Our target was a putative gamma-glutamylcyclotransferase from a Hydrogenedentes bacterium, and our binder was a 126-residue nanobody.

Target sequence: MNHLVFAYGTLLISGVQEAVLGRAIPGRPDRLRGYRKTTLQDGTDSFPNLAPEADGRVDGRVIEVTQDELNRIDMYEGDLYARHRVTLESGTEAWVYYS

Starting nanobody: EVQLLESGGGLVQAGDSLRLSCAASGRTFSIFLVGWFRQAPGKEREFVAAIILPKNFPYYADSVKGRFTISRDNAKNTVYLQMNSLKPEDTAIYYCAANDVDDIDESSDESSMDYWGQGTQVTVSS

This is the structural model for those sequences.
């Protein structure tokens, strides 16, 4: 069973994809409405994040991954993020990671 | 503003090790990616290694995997490149570079860095 993931942060980076997934997945452009990009602060460090915002939009890319690859993304995104189900502007349902 | 200062370069012989340092100063709290790049004379600059902060998640170019290790000293805002089993083809100017979390988009990658250091020379003689 394959899954769709909407990447808006470090998962957009092909080197990160190769390190996490073992392959680069270019995906296709899409947009998430109802959110805007924010910065999550954790001590002295900053992370890409999302916050709900009625008129907000976030550009990103949808990548198709296997269950094993989704598990690797879960491990990579780690303690600060949770996986959420969203419907993208295209009508595509996908996973997205934010706090 | 972020300033990056490389150090640790030098002249060594094939098989030797060197450790490069990249000290970051300024508004460093928004930096999520620090990378090392290198440029040999007459060649284009190429990616060597990067570390995703704060996870300290490393990734490498194929040509250096198993020989080079990137790491971070959290207390000093310093990223290191440990270079083992050096070869003459590793001879280059090594640059530290960094990306800001506020500039991430779908075109962000190791070839599109926000900040660059001035470089440090590594020369490996046979």

The target site combined a largely nonpolar helical surface, including Thr10, Val16, Val20 and Tyr76, with a strand carrying Asp45, Ser46, Phe47 and Pro48. Numbering is sequential along each chain, with no antibody scheme, and all mutations are in the binder. Every structure, gain, loss and tie here was computed, not measured.

## Round 1

We began with F29Y+F57L+S108M. Phe29 hydrogen-bonded through its backbone to target Ser46, Phe57 rested on target Ala19, Val20 and Tyr76, and Ser108 grazed target Leu12 and Ile13. The prediction placed the trio below the starting design, which stayed our working design. No reliable binding pose emerged, and no single mutation could be blamed.

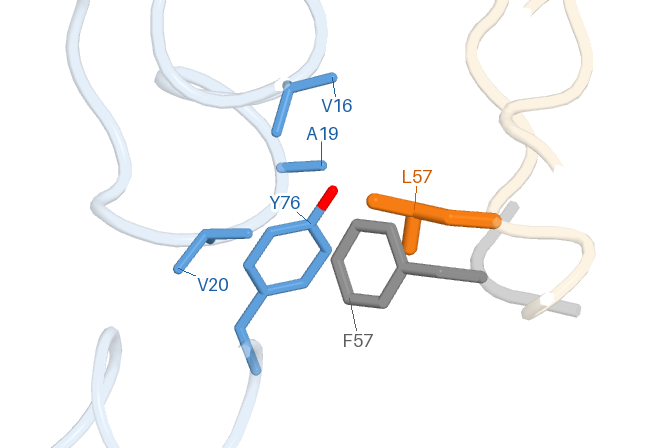
F57L is shown with the old side chain gray, the new one orange, and target Val16, Ala19, Val20 and Tyr76 blue. Here and below, any dashes link polar atoms that lie close in one sampled model; the text follows the consensus of the predictions, so the two can differ.

## Round 2

I52P replaced a CDR2 isoleucine that lay against target Thr10 and Val16. The computed verdict was unfavorable. Proline only brushed target Tyr76, and new contacts from binder Leu33 and Lys55 apparently could not repay the lost packing.

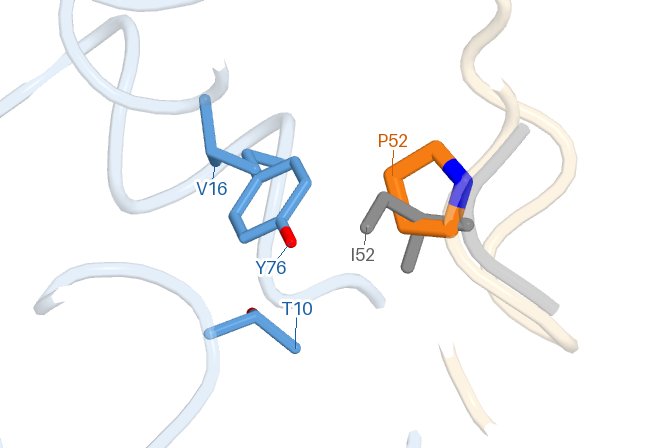
I52P is shown with target Thr10, Val16 and Tyr76.

## Round 3

I104E changed a CDR3 residue that covered target Gly9 and Thr10 and made a backbone hydrogen bond to target Lys37. The predicted change in binding was a large decrease. The variant had no dependable pose, perhaps because burying a charge there was costly.

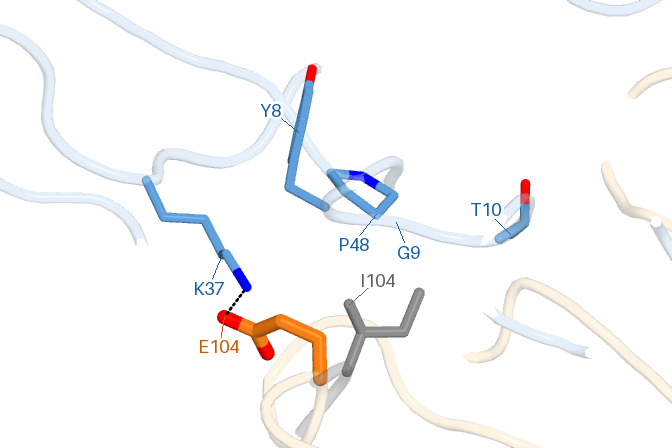
I104E is shown with target Gly9, Thr10, Lys37 and Pro48.

## Round 4

F29S removed the ring from a CDR1 residue whose backbone bonded to target Ser46. As a result, predicted affinity rose sharply, and this became the working design. Ser29 kept one of the two backbone bonds, binder Lys55 gained a hydrogen bond to the backbone of target Glu77, and binder Phe32 lost target Ile13. The ring had made no steady packing contact, so a small polar residue may simply have suited the loop better.

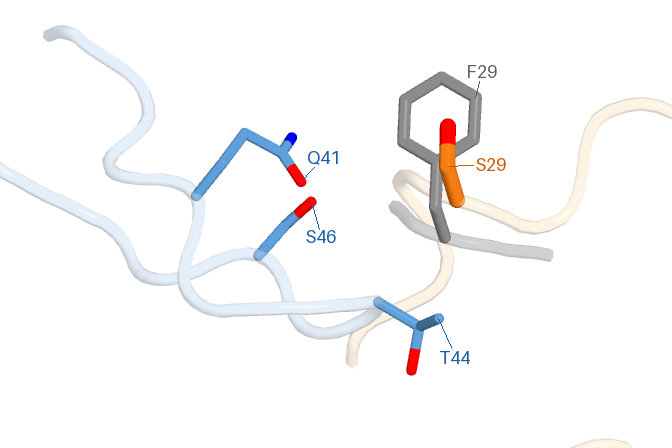
F29S is shown with target Gln41, Thr44 and Ser46.

## Round 5

P54S altered the CDR2 proline lying against target Asp45 and Phe47. The modelling made it a likely improvement, and it was carried forward. Serine kept both contacts, and binder Phe32 regained target Ile13. A less constrained backbone may have let the loop settle.

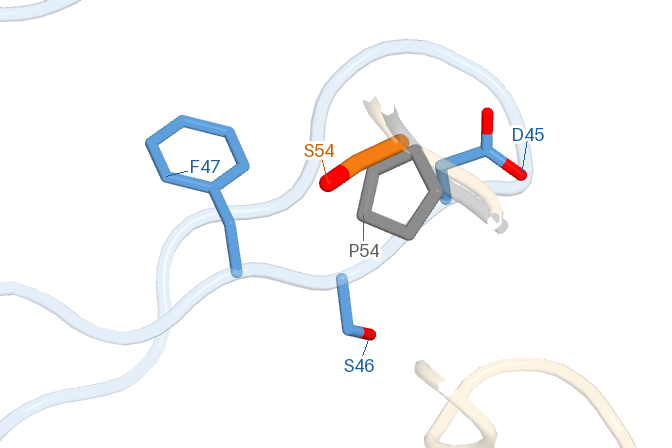
P54S is shown with target Asp45, Ser46 and Phe47.

## Round 6

Next came Y59T+D105L. Tyr59 covered target Ile13, Gly15 and Val16, while Asp105 only skimmed that isoleucine. The calculation put the pair far below the working design. No trustworthy pose was found; losing the aromatic ring is a plausible cause, though the mutations were not separated.

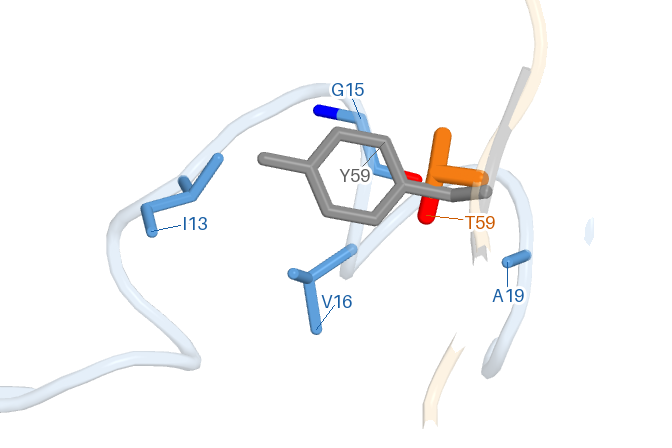
Y59T is laid onto the earlier design's pose, beside target Ile13, Gly15, Val16 and Ala19.

## Round 7

In S29T+V101S+E106V, Ser29 had bonded to target Ser46, and Val101 had nestled among target Thr39, Ser46, Phe47 and Pro48. Glu106 had a backbone bond to target Ser14 and a salt bridge to target Arg61. The predicted effect on binding was unfavorable. Thr29 now bonded to target Gln41 and Ser101 to target Thr39, while Val106 leaned on target Leu12 and Arg61. These contacts probably did not make up for the lost packing and charge pairing.

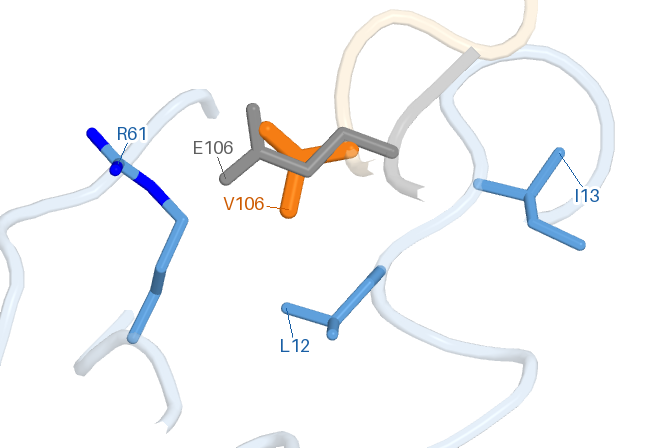
E106V is shown with target Leu12, Ile13 and Arg61.

## Round 8

S108I enlarged a CDR3 serine at the fringe of target Ile13 and Gly15. Computed binding showed essentially no change, so the serine stayed. The isoleucine packed against target Ile13, but binder Tyr59 lost that residue and binder Ser54 lost target Asp45, suggesting an even trade.

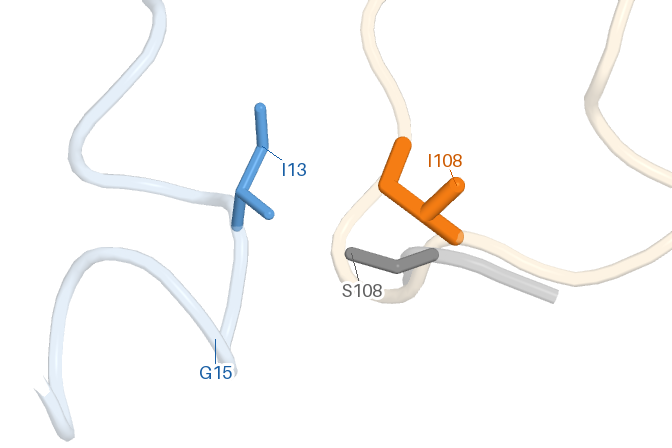
S108I is shown with target Ile13 and Gly15.

## Round 9

S30R+D105T+S108I changed three lightly engaged residues: Ser30 near target Ser46, Asp105 near target Ile13, and Ser108 near target Ile13 and Gly15. With these, expected affinity increased, and all three entered the working design. Binder Ile108 and Ile104 now packed against target Ile13, and binder Glu106 added a bond to target Ser14. Since S108I alone had been neutral, Arg30, Thr105 or the combination presumably mattered, although both residues stayed peripheral.

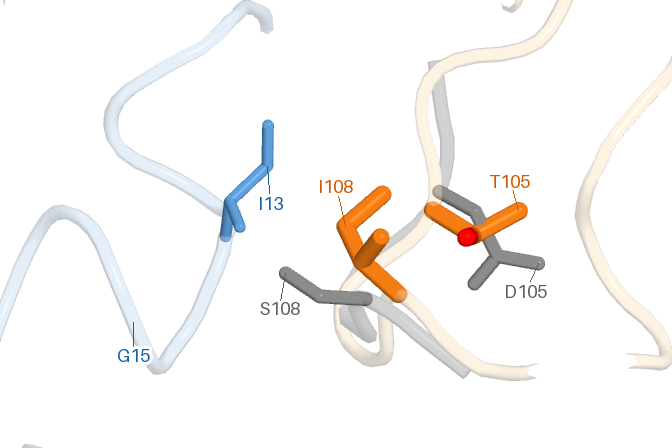
S108I and D105T are shown with target Ile13 and Gly15.

## Round 10

Y59H swapped the CDR2 ring that lay over target Gly15 and Val16. This was predicted to be a major setback. Histidine kept only the glycine contact, and binder Glu106 lost a bond to target Ser14. The smaller, more polar ring probably covered this nonpolar patch poorly.

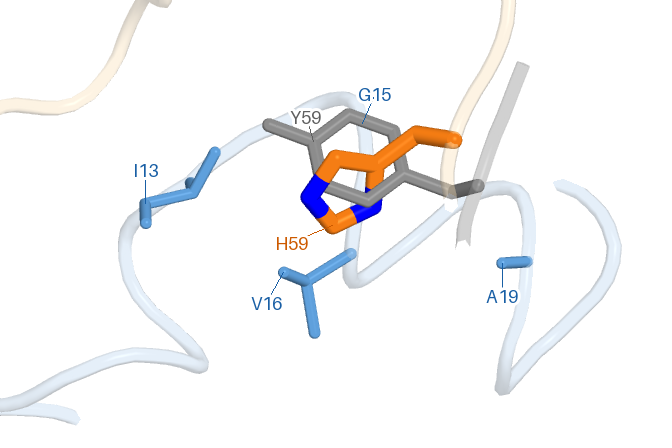
Y59H is shown with target Ile13, Gly15, Val16 and Ala19.

## Round 11

I52S put a small polar residue where isoleucine met target Thr10 and Val16. The prediction ranked it far below the working design. There was no reliable pose to inspect, but lost hydrophobic packing would fit the proline result too.

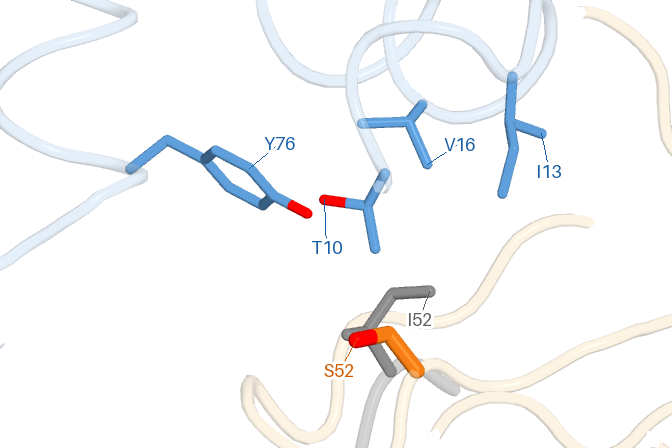
I52S is shown with target Thr10, Ile13, Val16 and Tyr76.

## Round 12

M113Y changed a CDR3 methionine with no lasting target contact. The computed call was strongly unfavorable. Tyrosine made no such contact either, yet binder Phe32 lost target Ile13 and binder Glu106 lost a bond to target Ser14. The methionine may have supported the loop's shape from behind.

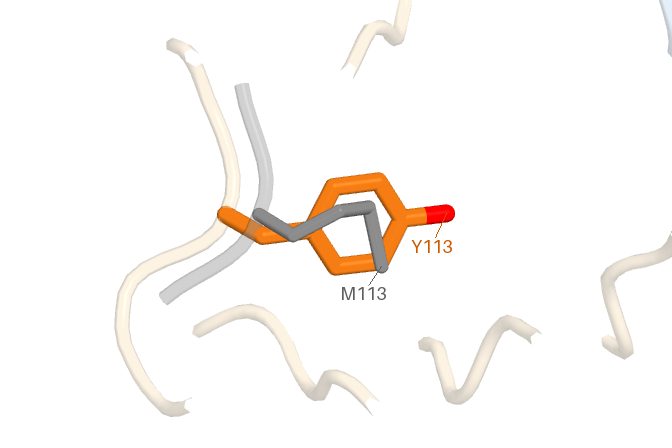
M113Y is shown with no target residue close enough to draw.

## Round 13

I52F brought an aromatic ring to the position touching target Thr10 and Val16. Modelled binding showed a large decrease. No convincing pose emerged. With proline, serine and phenylalanine all faring worse, this spot seemed to need isoleucine's shape as well as its hydrophobicity.

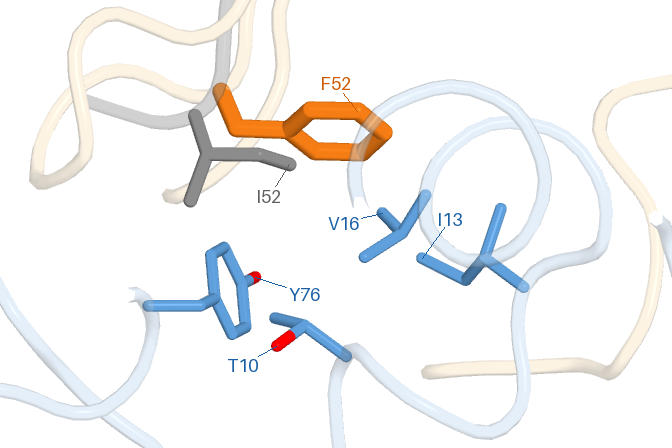
I52F is shown with target Thr10, Ile13, Val16 and Tyr76.

## Round 14

S29F restored the original phenylalanine where serine's backbone bonded to target Ser46. As a result, predicted affinity fell. The bond survived, so the contacts did not explain the drop, but the preference for serine agreed with round 4.

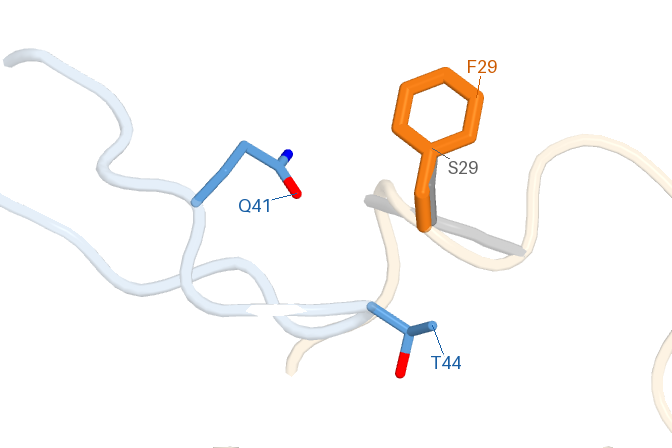
S29F is shown with target Gln41 and Thr44.

## Round 15

S54W+S112T replaced Ser54, which touched target Phe47, and Ser112, which had no steady partner. The pair was a likely improvement in the modelling and joined the working design. Trp54 spread across target Thr10, Asp45, Phe47, Pro48 and Tyr81, while Thr112 remained unengaged. A broad ring meeting aromatic and proline surfaces is the likelier explanation, though neither mutation was tested alone.

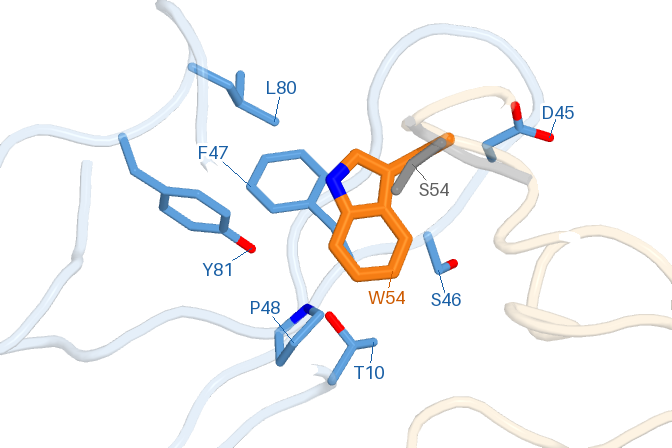
S54W is shown with target Thr10, Asp45, Phe47, Pro48 and Tyr81.

## Round 16

W54S+F57V+D100K changed that tryptophan, the phenylalanine on target Ala19, Val20 and Tyr76, and an aspartate without steady contacts. The calculation placed the set far below the working design. On the target, Ser54 kept only Asp45 and Phe47, and Val57 reached only Tyr76. Losing two rings probably outweighed new contacts from binder Arg30 and Lys55, though the charge reversal may also have contributed.

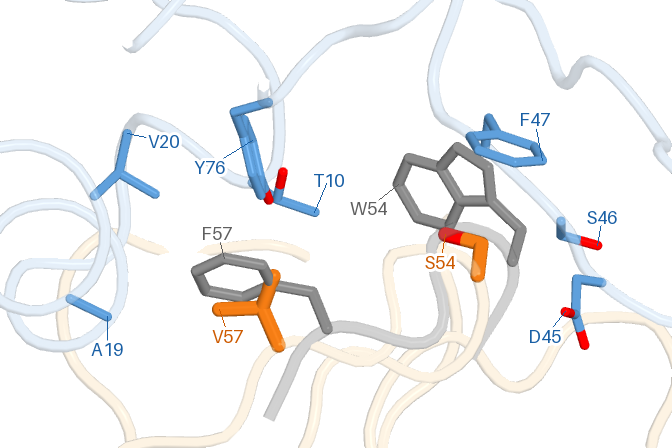
W54S and F57V are shown with target Ala19, Val20, Asp45, Phe47 and Tyr76.

## Round 17

R30N+W54S+E106D altered Arg30, which grazed target Thr39 and Ser46, Trp54 on the patch around target Phe47, and Glu106, which held target Ser14 and Arg61. The predicted effect was strongly unfavorable. Asn30 stayed peripheral, Ser54 touched only target Phe47, and Asp106 kept just one backbone bond to target Ser14. Aspartate was probably too short for the salt bridge, a loss that could not be separated from that of the ring.

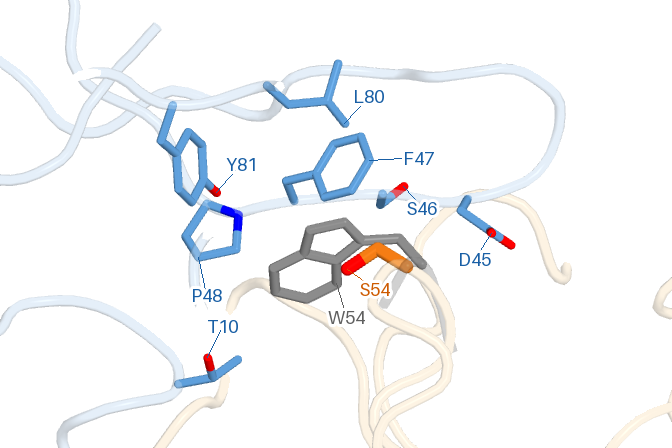
W54S is shown with target Thr10, Asp45, Phe47, Pro48 and Tyr81.

## What the predictions favored

The best design came from round 15. It carried F29S+S30R+P54W+D105T+S108I+S112T and was predicted to bind far better than the start, with a confidently modelled interface.

Final nanobody: EVQLLESGGGLVQAGDSLRLSCAASGRTSRIFLVGWFRQAPGKEREFVAAIILWKNFPYYADSVKGRFTISRDNAKNTVYLQMNSLKPEDTAIYYCAANDVDDITESIDESTMDYWGQGTQVTVSS

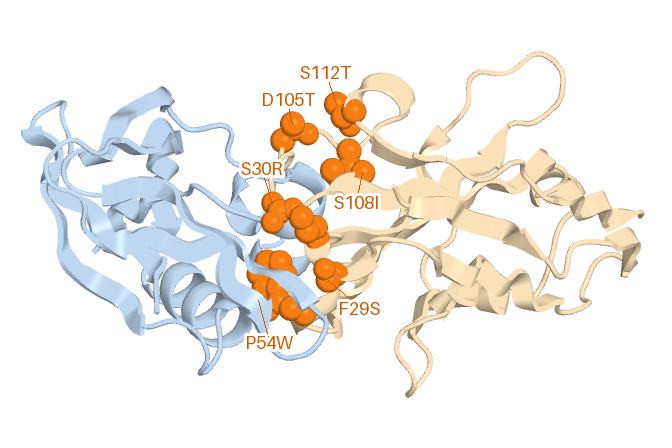
The final complex is shown with the target pale blue, the binder pale orange, and side chains that differ from the start as orange spheres.

So what did this target want? The predictions favored close nonpolar packing from CDR2: isoleucine at 52 against target Thr10 and Val16, and tyrosine at 59 over target Gly15 and Val16. On the evidence of combined mutations, they also favored tryptophan at 54 by target Phe47 and Tyr81, and phenylalanine at 57 by target Val20 and Tyr76.

In CDR3, they favored isoleucine at 104 and, less certainly, valine at 101 and a glutamate at 106 long enough to reach target Arg61. CDR1 did best with serine at 29. The final model also paired binder Lys55 with target Glu77, and binder Arg72 and Lys76 with target Asp45, though these positions were never varied.

The changes to avoid, by these predictions, were shrinking the CDR2 rings, reshaping binder Ile52, putting an acidic residue at 104, and placing a bulky ring at 29 or 113, even though the latter made no steady contact with the target.